Designing a nanobody against GDP-mannose pyrophosphatase

The target is GDP-mannose pyrophosphatase from Planctomycetota: MNQNSESQPHCFHRGKHLMFLSDHGWEYVTRTHATGVVGIIAVNDEEQLVLVEQYRAPVAVKVLELPAGLVGDSAPESFQEAAHRELLEETGYTAESIEPLFSGPSSAGLADEVVHLVRAHGLRQTQPGGGIEGESIVVHKVPLQGLKSFIEDFEASNGMVDFKVRLAAHLVKGSQ

The starting nanobody, numbered sequentially like the target, is: EVQLVESGGGLVQAGGSLRLSCVASGITGGLKIMAWYRQPPGNERDWVATISSRGTKYADSVKGRFTVSRDNAKNTLYLQMNSLEPEDTATYYCWDILRDIWGQGTLVTVSS

Predicted structure:
């Protein structure tokens, strides 16, 4: 009885990973299992920004991104635990600490997804990257001085660069 | 206070099998991200396998022969090693990645 009066969204469709909802006439997408997304800014001791490349079906090209992933999609975990896990799985790096920076929506007109950006410190590569079984992730270690050129070359080769990569490039360049 | 103790190592003929155990004590919150490493005689530690909530990952040299698993009720990590080869001879270590704690190791010797 309280469903219509208490801002409970209407579900048009529930998939395995996503739901299509409407809340007072506003249509949007939400995830079925996750408490958020973490994106990781990781600069190693050689002053290289650690980035990942993977094919993204929605845009049908390879995309250059920060190491990132869903929080709590397989089991309960904190944002700290998710950041360590995703960094290790995707890039093969462990970090001594994870520093929260800020958060924001990825696309507020489309989804309720919030991305939490963190800075990883004390990086050490302890295993190969490339993701877990069923993933195909290419790891790039890009010197900070060459990052602009790397991004330009990636786009010229028919790739796309996620906005968070450009944000990270600005943040690490202005940080001392 | 947190300790990892490996066991199950020993001498085995090529083609044989062993199952290693790593028991964690003093842990609250259970096992999260765990790994097996090995150190061949006179060499550096090499990654063998990792297990997390999302699955497992193996070094190419052991894929298909080794299986990592865990029993959360016993805070125990396992490594099932089948079709052992002389190049698998090493001291095997477990590692709790989030806590950054290593066990003392268990020696596996594979004779030809």
């Amino acid at each position: 009885m309280n469903q219509n009066s208490e801002s409970q969204p209407h579900c048009f469709h529930r998939g395995k990973h996503l739901m299509f909802l409407s809340d007072h006439g506003w249509e949007y997408v939400t995830r079925t299992h996750a408490t958020g997304v973490v994106g990781i800014i990781a600069v190693n001791d050689e002053e290289q920004l650690v980035l990942v490349e993977q094919y993204r079906a929605p845009v049908a090209v390879k995309v250059l991104e920060l190491p990132a992933g869903l929080v709590g999609d397989s089991a309960p975990e904190s944002f700290q635990e998710a950041a360590h896990r995703e960094l290790l799985e995707e890039t093969g790096y462990t970090a001594e600490s994870i520093e929260p920076l800020f958060s924001g929506p990825s696309s507020a007109g489309l989804a309720d997804e919030v991305v939490h950006l963190v800075r990883a410190h004390g990086l050490r590569q302890t295993q190969p990257g490339g993701g877990i079984e069923g993933e195909s992730i290419v790891v790039h270690k890009v010197p900070l001085q060459g990052l602009k050129s790397f991004i330009e070359d990636f786009e010229a080769s028919n790739g796309m660069v996620d906005f968070k990569v450009r944000l990270a490039a600005h943040l690490v360049k202005g940080s001392q | 206070e947190v300790q990892l103790v490996e066991s199950g190592g020993g001498l085995v003929q090529a083609g044989g099998s062993l199952r290693l155990s790593c028991v964690a004590s003093g842990i609250t919150g259970g096992l999260k991200i765990m790994a097996w490493y090995r150190q061949p005689p006179g060499n550096e530690r090499d990654w063998v396998a990792t297990i997390s909530s999302r699955g497992t990952k193996y070094a190419d040299s052991v894929k298909g022969r080794f299986t990592v698993s865990r029993d959360n009720a016993k805070n125990t990590l396992y490594l099932q090693m089948n079709s052992l080869e002389p190049e698998d001879t090493a001291t095997y270590y477990c590692w709790d990645i989030l806590r950054d704690i290593w066990g003392q190791g268990t020696l596996v010797t594979v004779s030809s």

Nothing here has been tested in the lab, so all structures and effects on binding are model predictions.

The first trial swaps the nanobody's Lys57His, and the predicted effect is strongly negative. In CDR2 of the parent (the best design so far), Lys57 hydrogen-bonds to the backbone of target loop residues Pro128, Gly129 and Gly131. The variant cannot be placed reliably, perhaps because a short, stiff histidine lacks the reach.

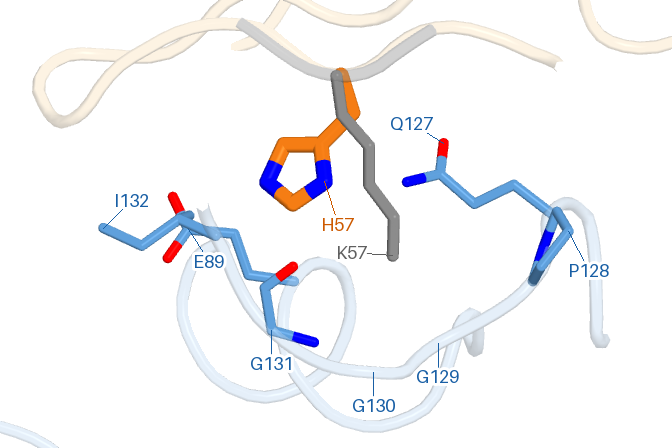
Lys57His near target Pro128, Gly129 and Gly131, with the old side chain gray, the new one orange and the target's residues blue. The close-ups each come from a single predicted structure, whose polar contacts are dashed; only those that persist from model to model count as bonds in the text.

Lys57Asn/Leu98Tyr is predicted to impair binding severely. Asparagine shortens the side chain that reaches the loop, while tyrosine adds bulk in CDR3, where Leu98 rests against Glu81 and His84 of a target helix. No dependable complex emerges, and either swap could be responsible.

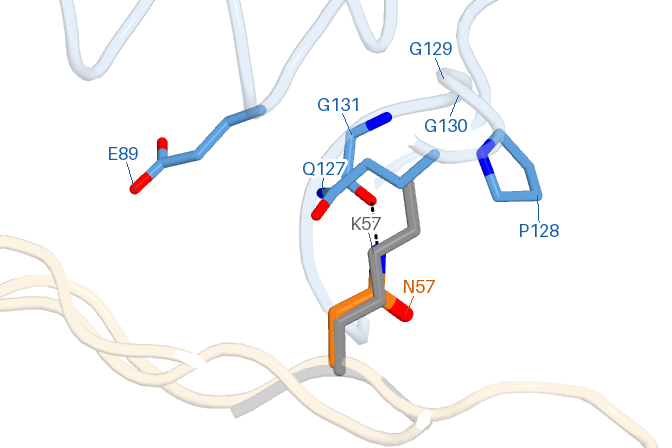
Lys57Asn beside the target loop from Gln127 to Gly131.

For Lys32His in CDR1, the predicted effect is negative. Lys32 forms a salt bridge with target Glu81, which a shorter, mostly neutral histidine would be unlikely to maintain. The binding mode becomes uncertain.

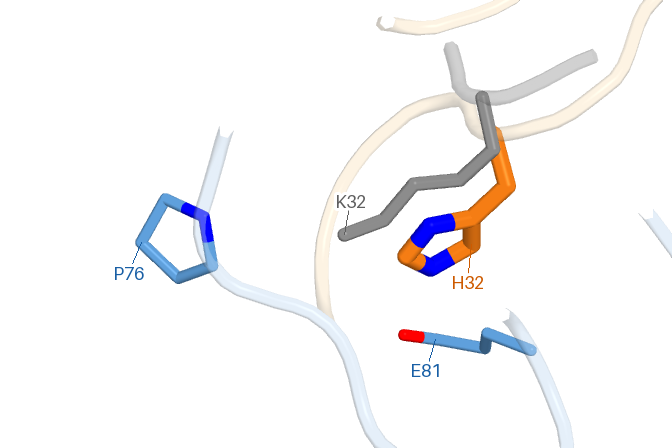
Lys32His with target Pro76 and Glu81.

Ser53Leu is predicted to impair binding greatly. This CDR2 serine only grazes target Ser74, Ala75 and Arg85, so its contacts do little to explain why the variant finds no clear position. A bulky hydrophobic group may suit this largely polar spot poorly.

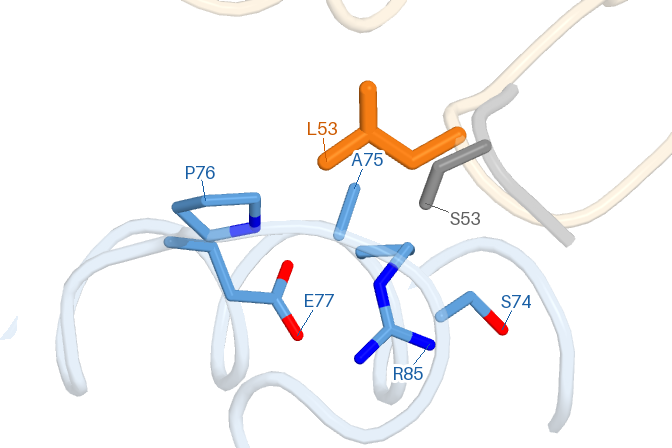
Ser53Leu near target Ser74, Ala75 and Arg85.

With Ser53Ile/Arg54Tyr, the predicted effect is strongly negative. The parent's Arg54 lies against target Ile132 and the like-charged Arg85, and forms salt bridges with Glu86, Glu89 and Glu135. Tyrosine cannot supply that charge, but position 53 also turns hydrophobic, so the unreliable docking cannot be pinned on either swap.

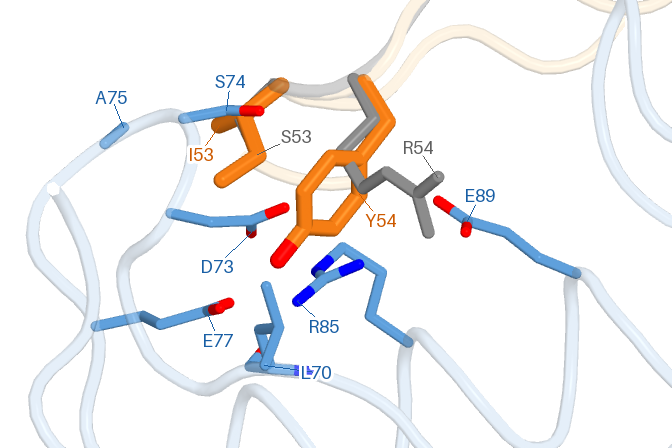
Ser53Ile/Arg54Tyr laid onto the parent's pose, near target Asp73, Ala75, Arg85 and Glu89.

Ser52Tyr, also in CDR2, is predicted to impair binding sharply. Ser52 hydrogen-bonds to Glu89 on the target helix. Tyrosine carries its hydroxyl much farther out, on a ring that probably does not fit, and the complex is left poorly defined.

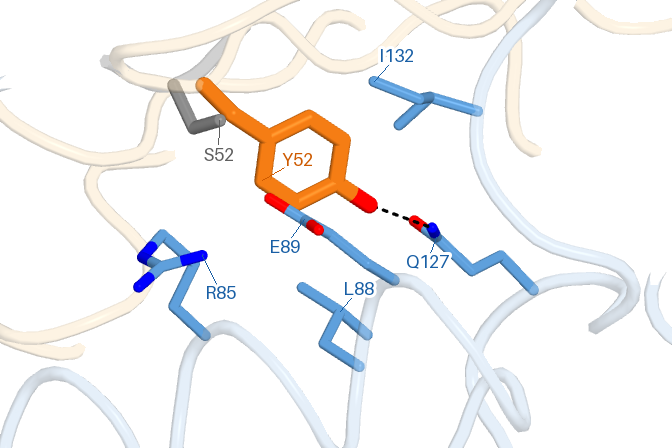
Ser52Tyr among target Arg85, Leu88, Glu89 and Gln127.

Ile33Pro/Lys57Asn has a large negative predicted effect. Ile33 in CDR1 leans on target Arg85, and proline would offer less surface while constraining the backbone. Lys57's bonds to the loop are at risk too, and the uncertain structure cannot separate these costs.

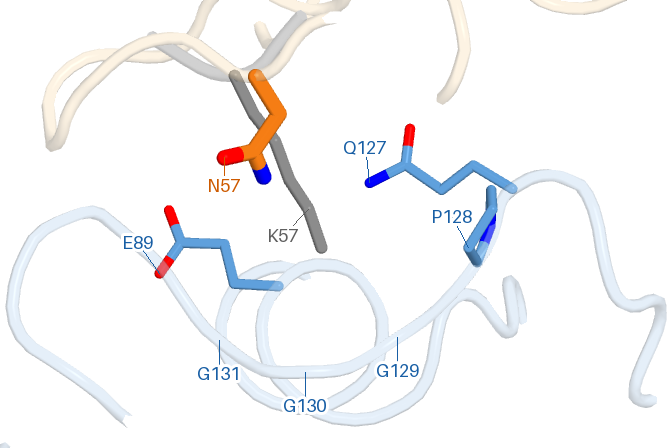
Lys57Asn with target Pro128, Gly129 and Gly131.

Lys32Arg/Ser53Asp is predicted to impair binding badly. Arginine keeps the positive charge facing target Glu81 but changes its shape, while aspartate brings a negative charge near Arg85. Both look chemically reasonable, and with no trustworthy pose the contacts leave the result unexplained.

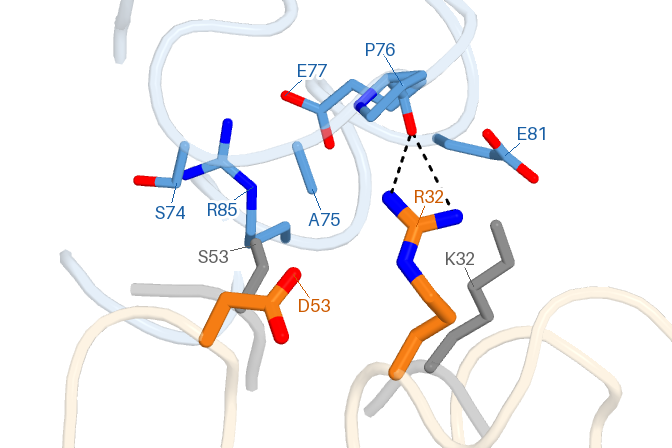
Lys32Arg/Ser53Asp near target Ala75, Glu81 and Arg85.

The predicted effect of Ser53Asp/Leu98His is strongly negative. Alongside the aspartate, a polar ring replaces the leucine that covers target Glu81 and His84. Losing that hydrophobic cover may matter, though the variant has no settled placement to confirm it.

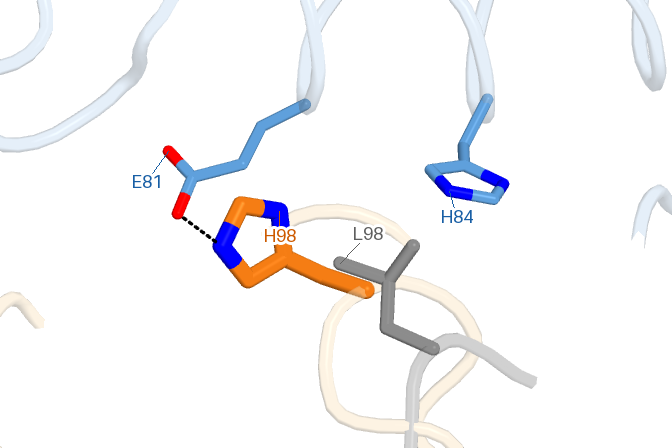
Leu98His beside target Glu81 and His84.

Ile33Leu/Ser53Asp is predicted to improve binding greatly, and it becomes the parent. Leu33 keeps the contact with target Arg85 and adds Leu88, plausibly because branching farther from the backbone extends its reach along the helix. Asp53 sits against Ala75, which serine only brushed. Neither swap is tested alone, so the credit belongs to the pair. Still, aspartate is evidently acceptable here, which casts suspicion on its earlier partners, Arg32 and His98.

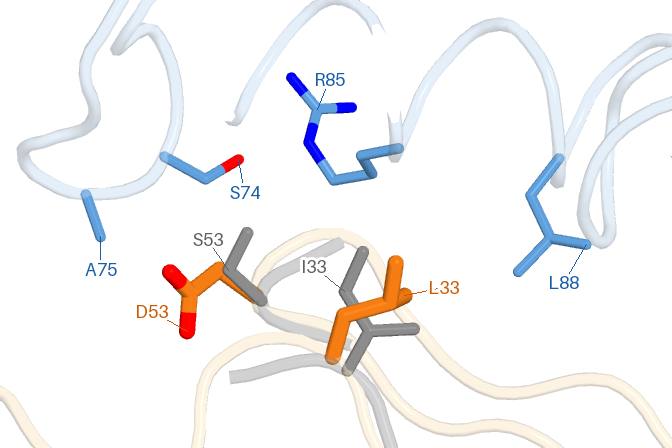
Ile33Leu/Ser53Asp with target Ser74, Ala75, Arg85 and Leu88.

On this new parent, Thr50Leu/Leu98Arg has a strongly negative predicted effect. Leucine removes the CDR2 hydroxyl that hydrogen-bonds to target Gln127, and arginine puts a long, charged chain at the Glu81 and His84 patch. Either could account for the lack of a credible complex.

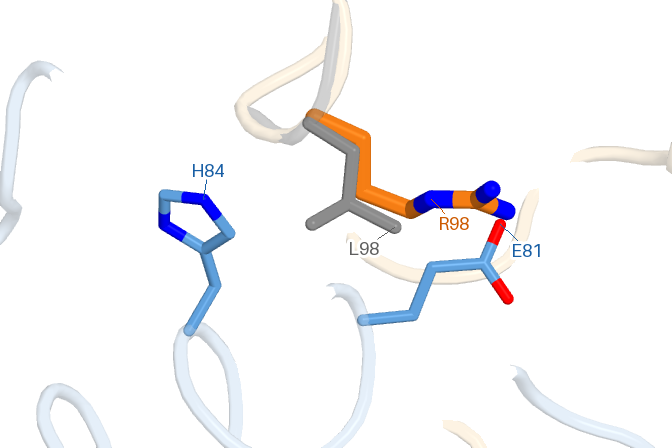
Leu98Arg laid onto the parent's pose, beside target Glu81 and His84.

Lys57Gln is predicted to improve binding and is carried forward. Gln57 gives up the bonds to target Pro128 and Gly129 but keeps the one to the Gly131 backbone. It adds hydrogen bonds to Gln127 and the backbone of Glu89, and nestles against Glu89 and Ile132. Its amide can both donate and accept hydrogen bonds, and it seems long enough to link helix and loop, where histidine and asparagine may fall short.

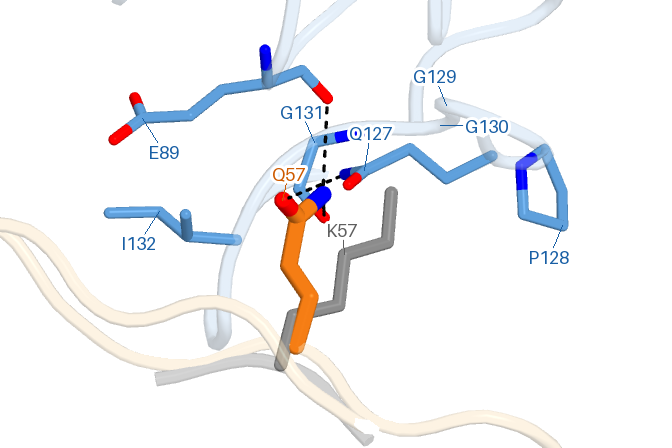
Lys57Gln among target Glu89, Gln127, Gly131 and Ile132.

For Leu98Val, the predicted effect is strongly negative. The shorter valine still touches target His84 but loses Glu81, suggesting that leucine's length matters. Elsewhere, the nanobody's Lys32 gains a hydrogen bond to the target's Pro76 backbone and Leu33 gains contact with His84, apparently without compensating.

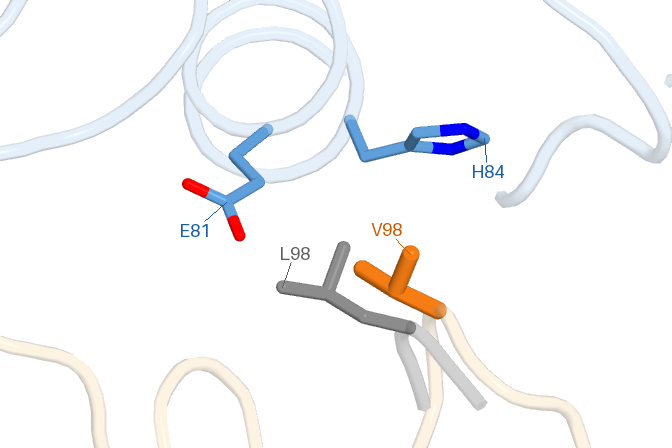
Leu98Val with target Glu81 and His84.

Leu98Pro is predicted to impair binding. Proline makes no consistent contact with the target, and the nanobody's Lys32 no longer lies snugly against Glu81, although Gln57 settles against Gly131. This again suggests that the helix needs leucine's cover, but the contacts do not explain why proline costs less than valine.

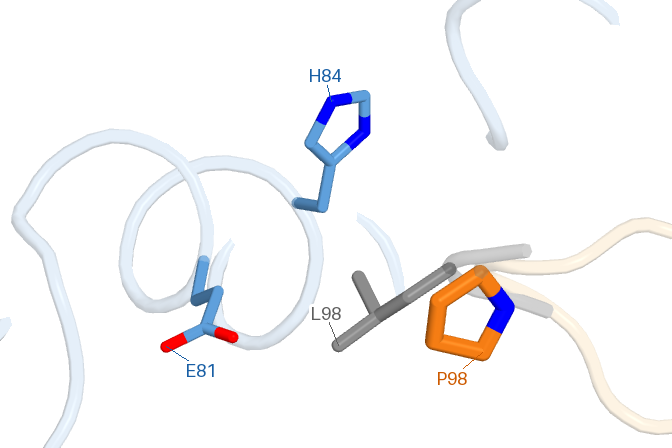
Leu98Pro with target Glu81 and His84.

Leu33Tyr has a large negative predicted effect. Leu33 fits against target Arg85 and Leu88, and a rigid aromatic ring probably needs more room than the helix leaves. The variant has no well-defined binding mode.

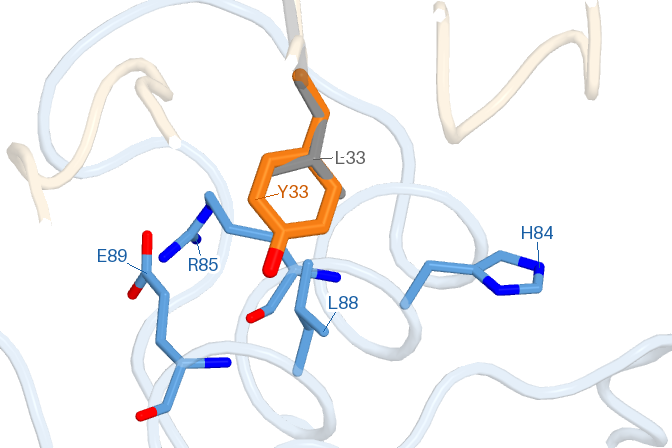
Leu33Tyr laid onto the parent's pose, near target His84, Arg85, Leu88 and Glu89.

Lys32Ile/Gln57Asp is predicted to impair binding severely. Isoleucine cannot form the salt bridge with target Glu81. Aspartate is shorter than glutamine, cannot donate its hydrogen bonds and brings a negative charge near Glu89. The pose is unreliable, and both swaps may contribute.

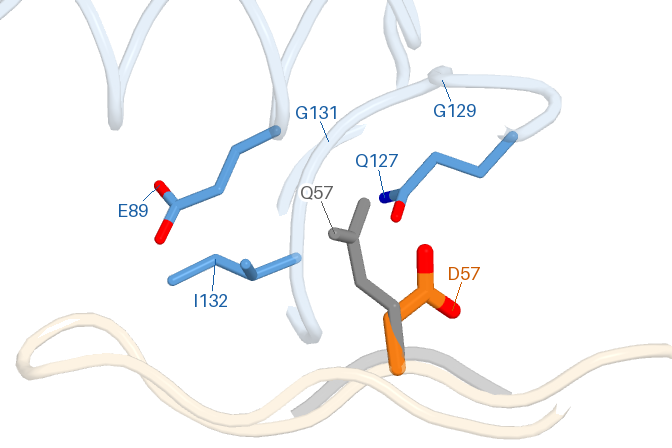
Gln57Asp laid onto the parent's pose, near target Glu89, Gln127, Gly131 and Ile132.

The best design overall carries Ile33Leu/Ser53Asp/Lys57Gln. It has a confidently modelled interface and is predicted to bind far better than the starting nanobody.

Its sequence is: EVQLVESGGGLVQAGGSLRLSCVASGITGGLKLMAWYRQPPGNERDWVATISDRGTQYADSVKGRFTVSRDNAKNTLYLQMNSLEPEDTATYYCWDILRDIWGQGTLVTVSS

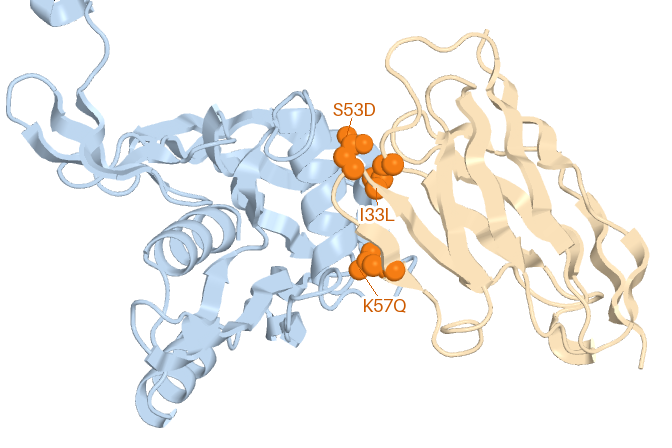
The whole final complex, with the target pale blue, the nanobody pale orange and the side chains that differ from the start as orange spheres.

Along the target helix from Glu81 to Glu89, the predictions favor a binder with medium-sized aliphatic side chains and well-placed positive charges. That means Leu33 against Arg85 and Leu88, Leu98 against Glu81 and His84, and Lys32 paired with Glu81. Arg54 serves the acidic cluster of target Asp73, Glu86, Glu89 and Glu135, though it is never swapped alone. Next to it, small polar residues are favored, with Ser52 bonding to target Glu89 and Asp53 beside Ala75.

At the target loop from Thr126 to Ile132, the predictions favor hydrogen-bonding side chains with enough reach, particularly the nanobody's Gln57. Its Thr50 and framework Trp47 also bond to target Gln127, while framework Tyr37 and CDR3 Trp95 engage Thr126, though these last three nanobody residues are never varied.

On the binder, the predictions argue against tyrosine at 33 or 52, leucine at 53, histidine at 32 or 57, and valine or proline at 98. Removing the charge at 54, losing the hydroxyl at 50 and putting asparagine or aspartate at 57 also look unfavorable, but that evidence comes only from paired swaps.